# Minibinder design against a Xanthomonadales acetyltransferase

The target was an acetyltransferase from Xanthomonadales.

Target sequence: MRIAWLRDHPWHVDALAAAHVEAFGALIPDWTVQQAVQELRSHTRARAIPTTLLALDEAGDWLGSVSLLQEDHQRIRQYSPWLASLYVRPQARGRGVGAALVARCVAEAAALGVRRLHLYCTAALAGYYAVLGWREHAQVALGPLQVQVMAIECAETV

Starting binder sequence: QTLRDFIREYREADSREEKEEVMRRMVEFVEDVLARAGGEAAASRFMLLQLLEQFMELNEQQQQ

Co-folded model of the target and the binder:
Amino acid sequence: MRIAWLRDHPWHVDALAAAHVEAFGALIPDWTVQQAVQELRSHTRARAIPTTLLALDEAGDWLGSVSLLQEDHQRIRQYSPWLASLYVRPQARGRGVGAALVARCVAEAAALGVRRLHLYCTAALAGYYAVLGWREHAQVALGPLQVQVMAIECAETV
Amino acid sequence: QTLRDFIREYREADSREEKEEVMRRMVEFVEDVLARAGGEAAASRFMLLQLLEQFMELNEQQQQ
Repeated sequence: MRIAWLRDHPWHVDALAAAHVEAFGALIPDWTVQQAVQELRSHTRARAIPTTLLALDEAGDWLGSVSLLQEDHQRIRQYSPWLASLYVRPQARGRGVGAALVARCVAEAAALGVRRLHLYCTAALAGYYAVLGWREHAQVALGPLQVQVMAIECAETV
Repeated sequence: QTLRDFIREYREADSREEKEEVMRRMVEFVEDVLARAGGEAAASRFMLLQLLEQFMELNEQQQQ
């Protein structure tokens, strides 16, 4: 398994977009596969935000993805940049693919000079990310839903 | 079922108690979708926030 930039494997964009809509589309009214394709196609840079990373098997088939995003939405701009849209295909789960994607996303953020990276999760998932080195950073109430903002200090590496 | 279906149900509920029950089920639905991704998925926070702003606006309109 290896991690690569989506921009270098654009033939995976359509299938990846469809998988994202299948996984999350019930939560996002009016979100279409075509919109997801356009978002992923806008991630055209290997060393700039926004970008999307892929996990690939030895045959070059995709196993999962994660995005590194800059966000300035007024409710959350203090928690930018973000690790977002982490997705591992069902058949690839439980094999360390998610952890590898998260680790590489943090490393790529560090290479861009990011000192702190953020993510949202439910309280139920905070333990998963804590095992990966993320810490509880803030809680944000979105109506009746309470979401956990997790943060990680990006390592200074060579 | 989709979150749009829950929003319609919330708007059509006849009492505050019924609306509160729909809201509880909507929250459980959101948490279930995220949990089914298996802990190796996080939704786009932008899309999640847009979604939940709809919750907040809907709830505020009913209280007005």

Every structure and binding outcome here came from prediction, and nothing was measured.

## Step 1: T2S, A37N, A43N

The binder's A37 lay against target F24, while its T2 and A43 only grazed target A26 and S85, respectively. The variant ranked level with the starting design and was not kept. N37 added a hydrogen bond to the target's A23 backbone, but losses elsewhere, including binder R45's salt bridge to target E71, may have offset it.

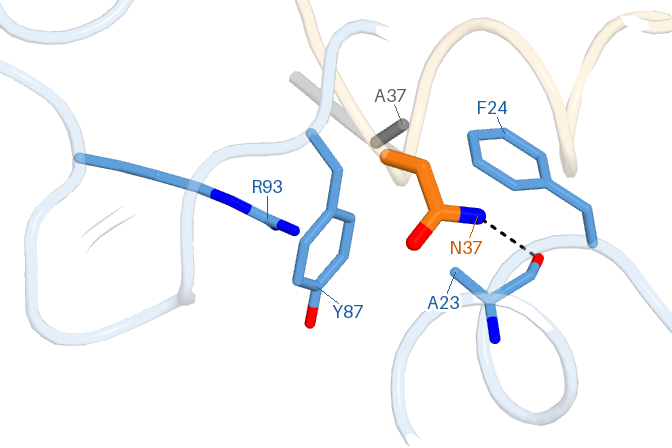
A37N, with the old side chain in gray, the new one in orange, and target A23, F24, Y87 and R93 in blue. These views use one predicted model apiece and draw its polar contacts as dashes; some don't hold up in repeat predictions, and the text doesn't count them.

## Step 2: E40Q, S44T, R45L

In the binder's loop, E40 touched target V88, G98 and Y128, and S44 skimmed target A84 and S85. Its R45, in helix 3, met target L69, E71 and W82. Predicted binding held steady, so the starting design stayed. Q40 and L45 both reached target Y120 and T44 met target I28, suggesting an even trade of contacts.

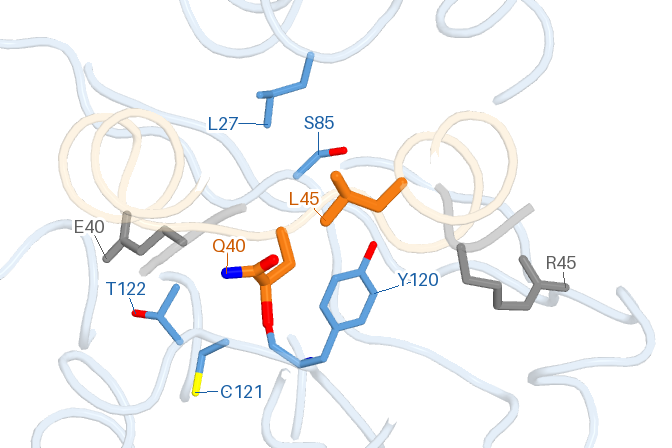
E40Q and R45L near target S85, Y120 and C121, with the old binder laid onto the new pose.

## Step 3: L3I, E40F, A42V

Binder L3 contacted target A26 and L27, E40 sat by target V88, and A42 made backbone hydrogen bonds with target S85 and L86. The ranking hardly moved, and none of the changes was kept. I3 additionally reached target P29, whereas F40 and V42 made only faint contact. A new backbone bond between binder A37 and target V88 may have compensated.

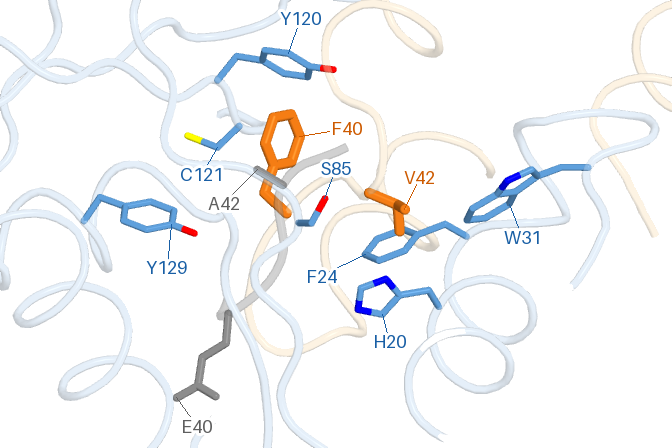
E40F and A42V near target S85, Y120 and Y129, with the old binder laid onto the new pose.

## Step 4: L34K, E40S, L49N

Binder L34, in helix 2, rested against target F24, L27 and T122. E40 lay by target V88, and L49 met target I76. This variant ranked far lower and was dropped. It could not be placed reliably on the target, but replacing two interface leucines with charged or polar residues plausibly removed needed hydrophobic contact.

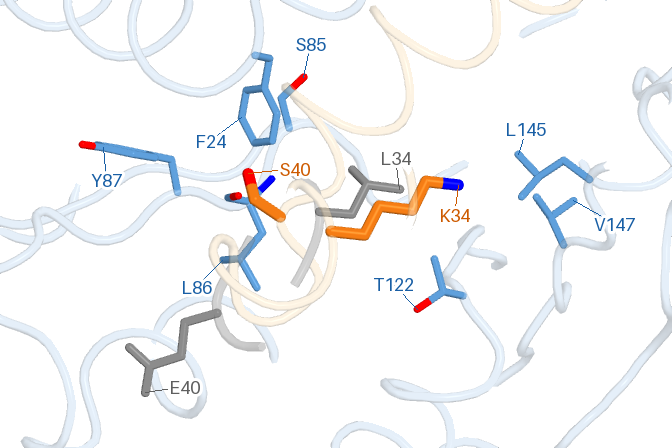
E40S and L34K near target F24, L86 and T122, with the variant laid onto the earlier design's pose.

## Step 5: L3K, A43V, L51K

Binder L3 leaned on target L27, while A43 and L51 just brushed target S85 and L27, respectively. The variant was predicted to bind worse and was set aside. Its position on the target was uncertain. Two lysines near the target's nonpolar L27 may have been costly, though no change was isolated.

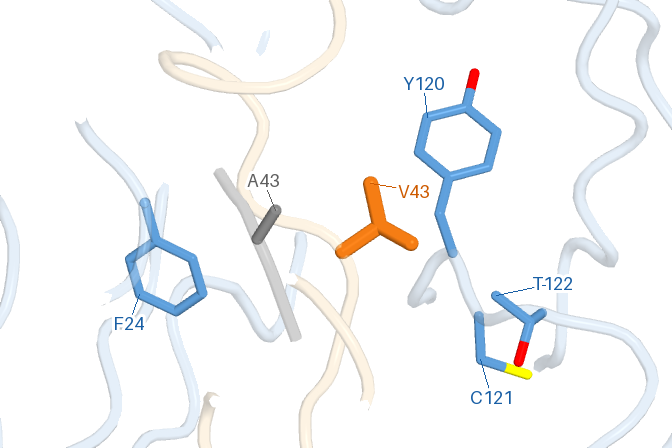
A43V with target F24, Y120, C121 and T122.

## Step 6: R45E

Binder R45 formed a salt bridge with target E71 and lay along L69 and W82. Reversing its charge left the modelled interaction about as strong, and the arginine stayed. E45 found no consistent partner, which suggested that the salt bridge contributed little at this stage.

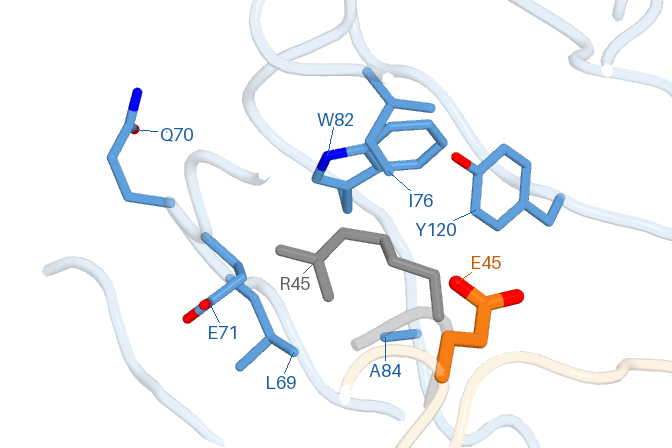
R45E with target L69, E71 and W82.

## Step 7: E40S

Binder E40 touched target V88, G98 and Y128. Serine ranked about equally and was not adopted. It hydrogen-bonded to the target's L86 backbone, perhaps replacing what was lost. This pointed to the leucine changes, or the combination, as the problem in step 4.

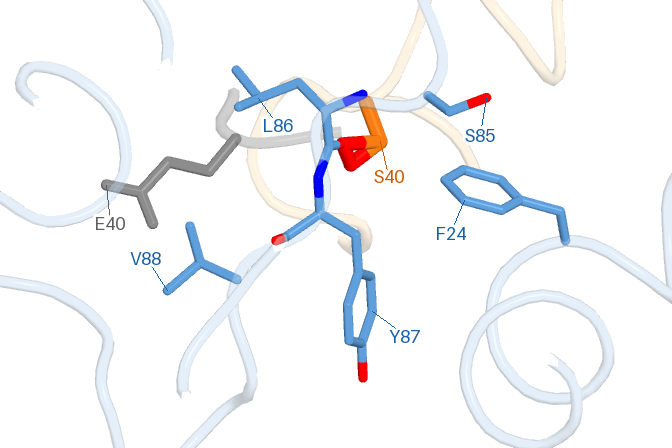
E40S near target L86, Y87 and V88, with the old binder laid onto the new pose.

## Step 8: L3V, V27A, A37N

Binder L3 contacted target A26 and L27, V27 met target P144, and A37 met target F24. Together the changes ranked higher, giving a new best design so far. V3 added target P29, A27 added target L145, and N37 hydrogen-bonded to target R93. Binder G39 also gained a backbone bond to target Y129. The smaller helix side chains may have improved the fit, since A37N had brought no gain in step 1's combination, but credit could not be assigned.

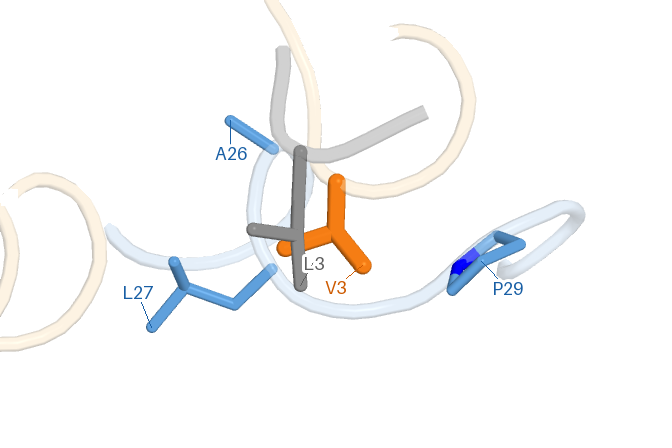
L3V with target A26, L27 and P29.

## Step 9: F29W, E40A, A42I

Binder F29 lay on target A26 and L27. E40 now hydrogen-bonded to the target backbone at V88 and G94, as A42 did at L86. The modelled interaction got weaker, and the changes were discarded. W29 kept the same partners, but A40 shifted to target L86 and Y129, and I42 to target Y120 and V147. The loop had probably slipped into a less favorable position.

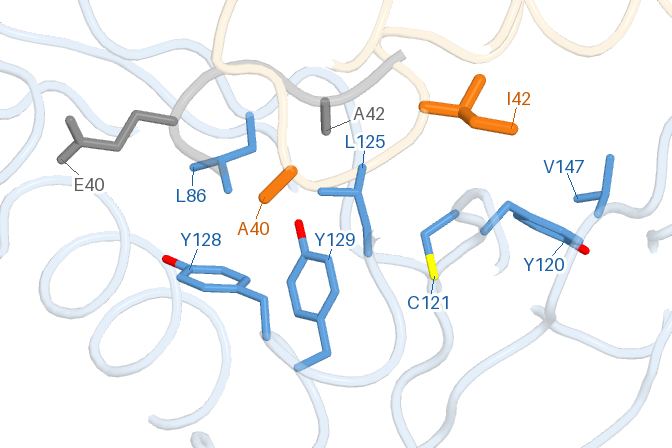
E40A and A42I near target L86, Y120 and Y129, with the old binder laid onto the new pose.

## Step 10: T2Y, R4K, A41V

Binder T2 touched target A26, R4 met target P29 and formed a salt bridge with D30, and A41 touched target Y87. The result ranked worse and was not kept. Y2 stayed on target A26 and V41 moved to target F24, while K4 lost the salt bridge. That loss or the added bulk in the loop could have been responsible.

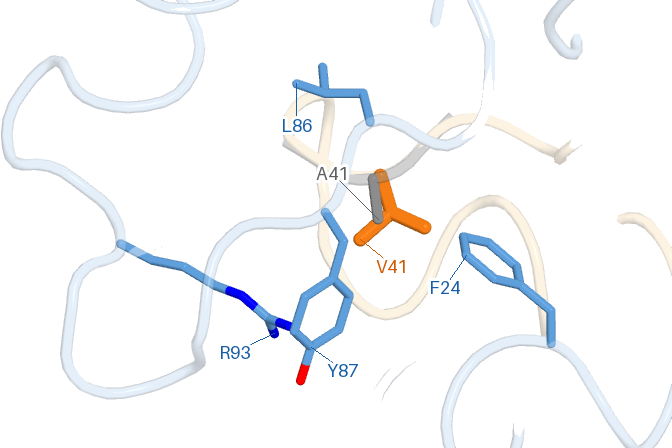
A41V with target F24, L86, Y87 and R93.

## Step 11: T2S, A42L, M47I

Binder T2 touched target A26, A42 held target L86 through its backbone, and M47 lay against target F24, L27 and I28. Predicted to bind better, this variant became the best design so far. L42 kept the backbone bond and added contact with target L86, C121 and Y129. I47 added target W31, and S2 kept its partner. Fuller hydrophobic packing at 42, 47 or both was the likely reason.

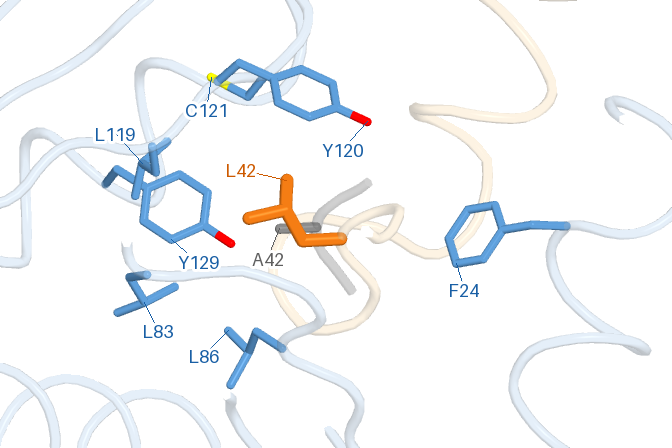
A42L with target L86, L119, C121 and Y129.

## Step 12: V3E, A35I, G39F

Binder V3 sat on target L27 and P29, A35 touched target L125, and G39's backbone bonded to target Y129. The variant ranked far worse and was dropped. No dependable binding arrangement emerged. A charge against nonpolar residues, or crowding near target L125, might have explained it.

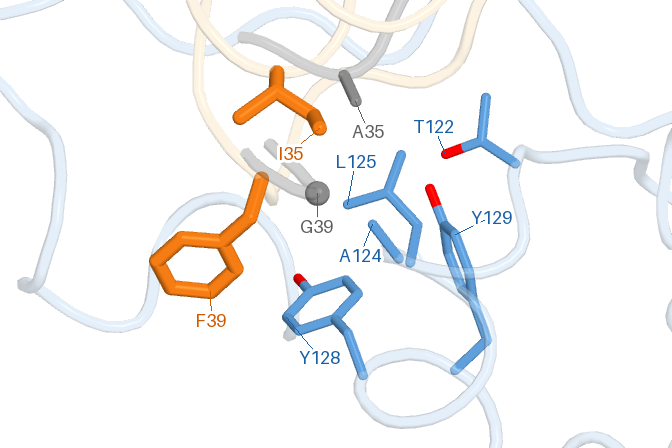
G39F and A35I with target L125, Y128 and Y129.

## Step 13: G39V

Binder G39 offered only its backbone bond to target Y129. With valine the modelled interaction got stronger, and the change was carried forward. V39 preserved that bond and nestled against target L125 and Y128, probably covering nonpolar surface that glycine left open.

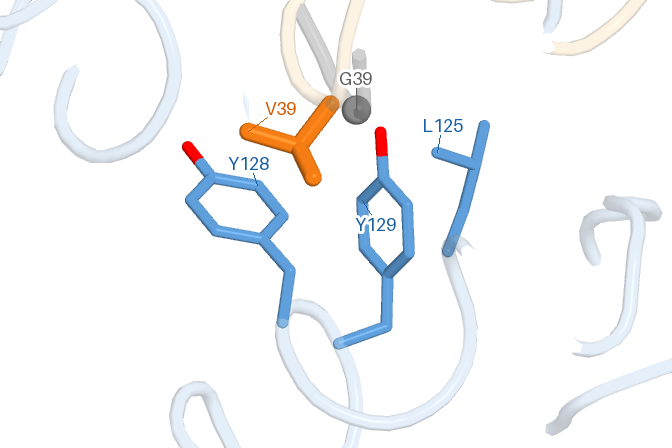
G39V with target L125, Y128 and Y129.

## Step 14: L48M

Binder L48, in helix 3, contacted target Y120 and L142 and made a backbone hydrogen bond to Y120. Methionine ranked lower, so leucine stayed. M48 touched target Y120 and V147 but lost both L142 and the hydrogen bond, suggesting that leucine's branched shape fitted these strands better.

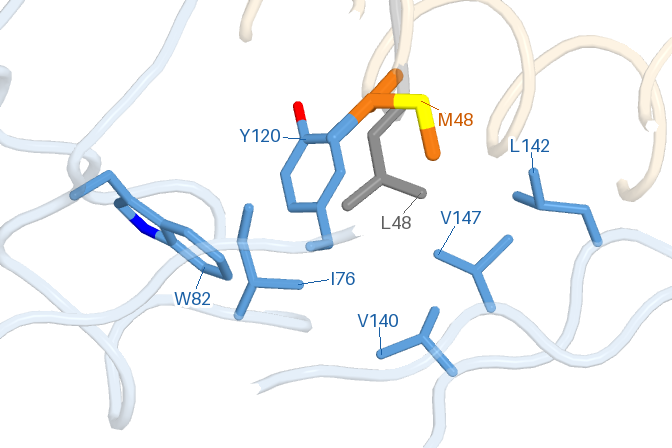
L48M with target Y120, L142 and V147.

## Step 15: E40V

Binder E40 by now hydrogen-bonded to the target backbone at V88, G94 and G98. This change alone was predicted to bind far worse and was rejected. V40 touched target L86 and Y128 without those bonds, and binder V39 lost its bond to target Y129. A carboxylate suits the backbone amides of a glycine-rich loop. The starting design lacked these bonds, which may explain its tolerance of changes at 40.

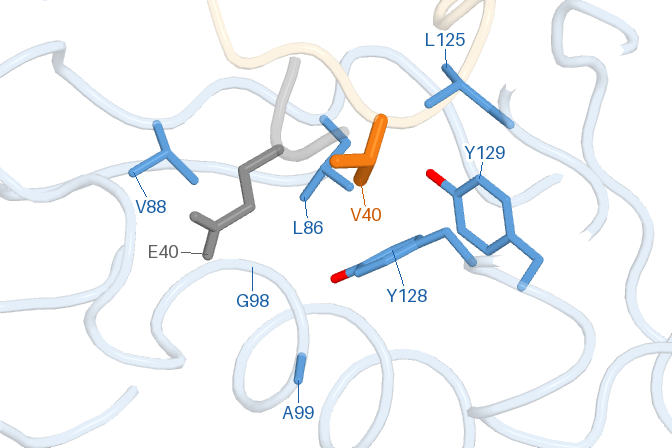
E40V with target L86, V88, G98 and Y128.

## Step 16: R24Y, E40N, L51Y

Binder R24 grazed target P144, E40 held the target's glycine-rich loop, and L51 bridged target L27 and L142. The modelled interaction became much weaker, and nothing was kept. Y24 met target P144, Y51 moved to target I28 and P29, and N40 to target L86 and Y129. Binder L42 lost its backbone bond to target L86. Losing the glutamate was a likely cause, though the tyrosines may have contributed.

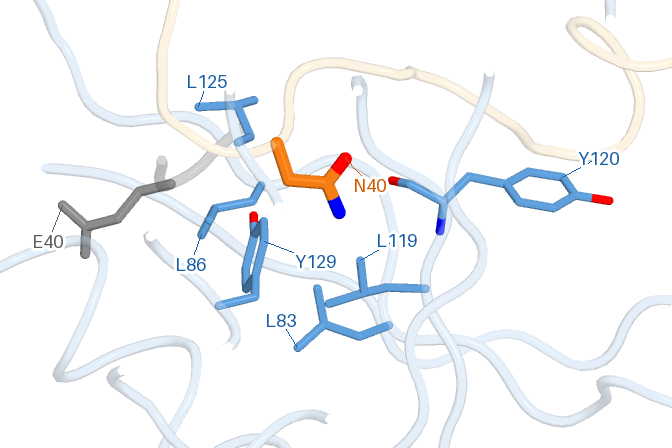
E40N near target L86, L119 and Y129, with the old binder laid onto the new pose.

## Step 17: F46H

Binder F46, in helix 3, rested on target W31. Histidine ranked better and was adopted. H46 had no lasting target contact, although binder R45 gained a hydrogen bond to the target's Q70 backbone and binder L49 reached target R75. The contacts did not clearly explain the gain.

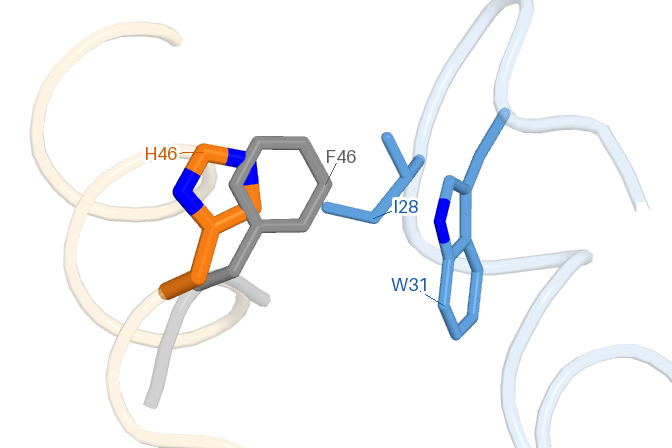
F46H with target I28 and W31.

## The final design

The design from step 17 was the best overall, carrying T2S, L3V, V27A, A37N, G39V, A42L, F46H and M47I. It ranked far higher than the start, and its interface was predicted with confidence.

Final binder sequence: QSVRDFIREYREADSREEKEEVMRRMAEFVEDVLARNGVEALASRHILLQLLEQFMELNEQQQQ

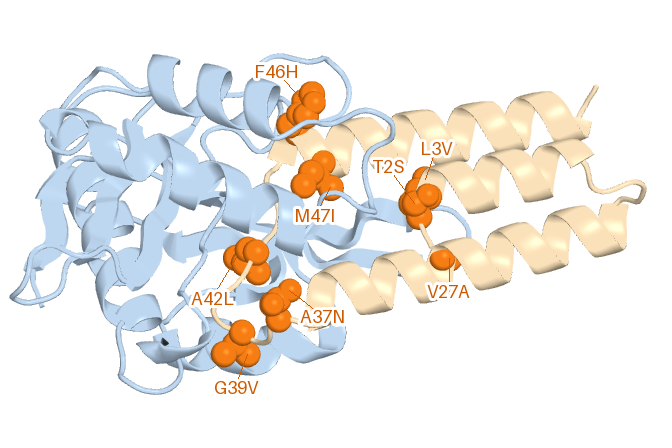
The final complex, with the target in pale blue, the binder in pale orange, and side chains that differ from the start as orange spheres.

## What the predictions favored

The predictions favored a binder loop hydrogen-bonded along target L86 and V88. It worked best with glutamate at 40 reaching target G94 and G98, valine at 39 against target L125 and Y128, and leucine at 42 among target L86, L119 and Y129. Single changes supported the choices at 39 and 40, whereas L42 and N37, which bonded to target R93, arrived in groups.

Around that loop, the favored contacts were mostly aliphatic. Binder V3, V30, V33, L34, I47 and L51 surrounded target L27, and binder L48 fitted target Y120 and L142. Binder R4 and R45 supplied salt bridges, though R45 was dispensable early on, and position 46 did better with histidine than phenylalanine.

The clearest things to avoid were replacing E40 once its hydrogen bonds had formed and putting methionine at 48. On evidence from combined changes only, the predictions also disfavored charges at binder positions 3, 34 and 51, and the bulky pairing of I35 with F39.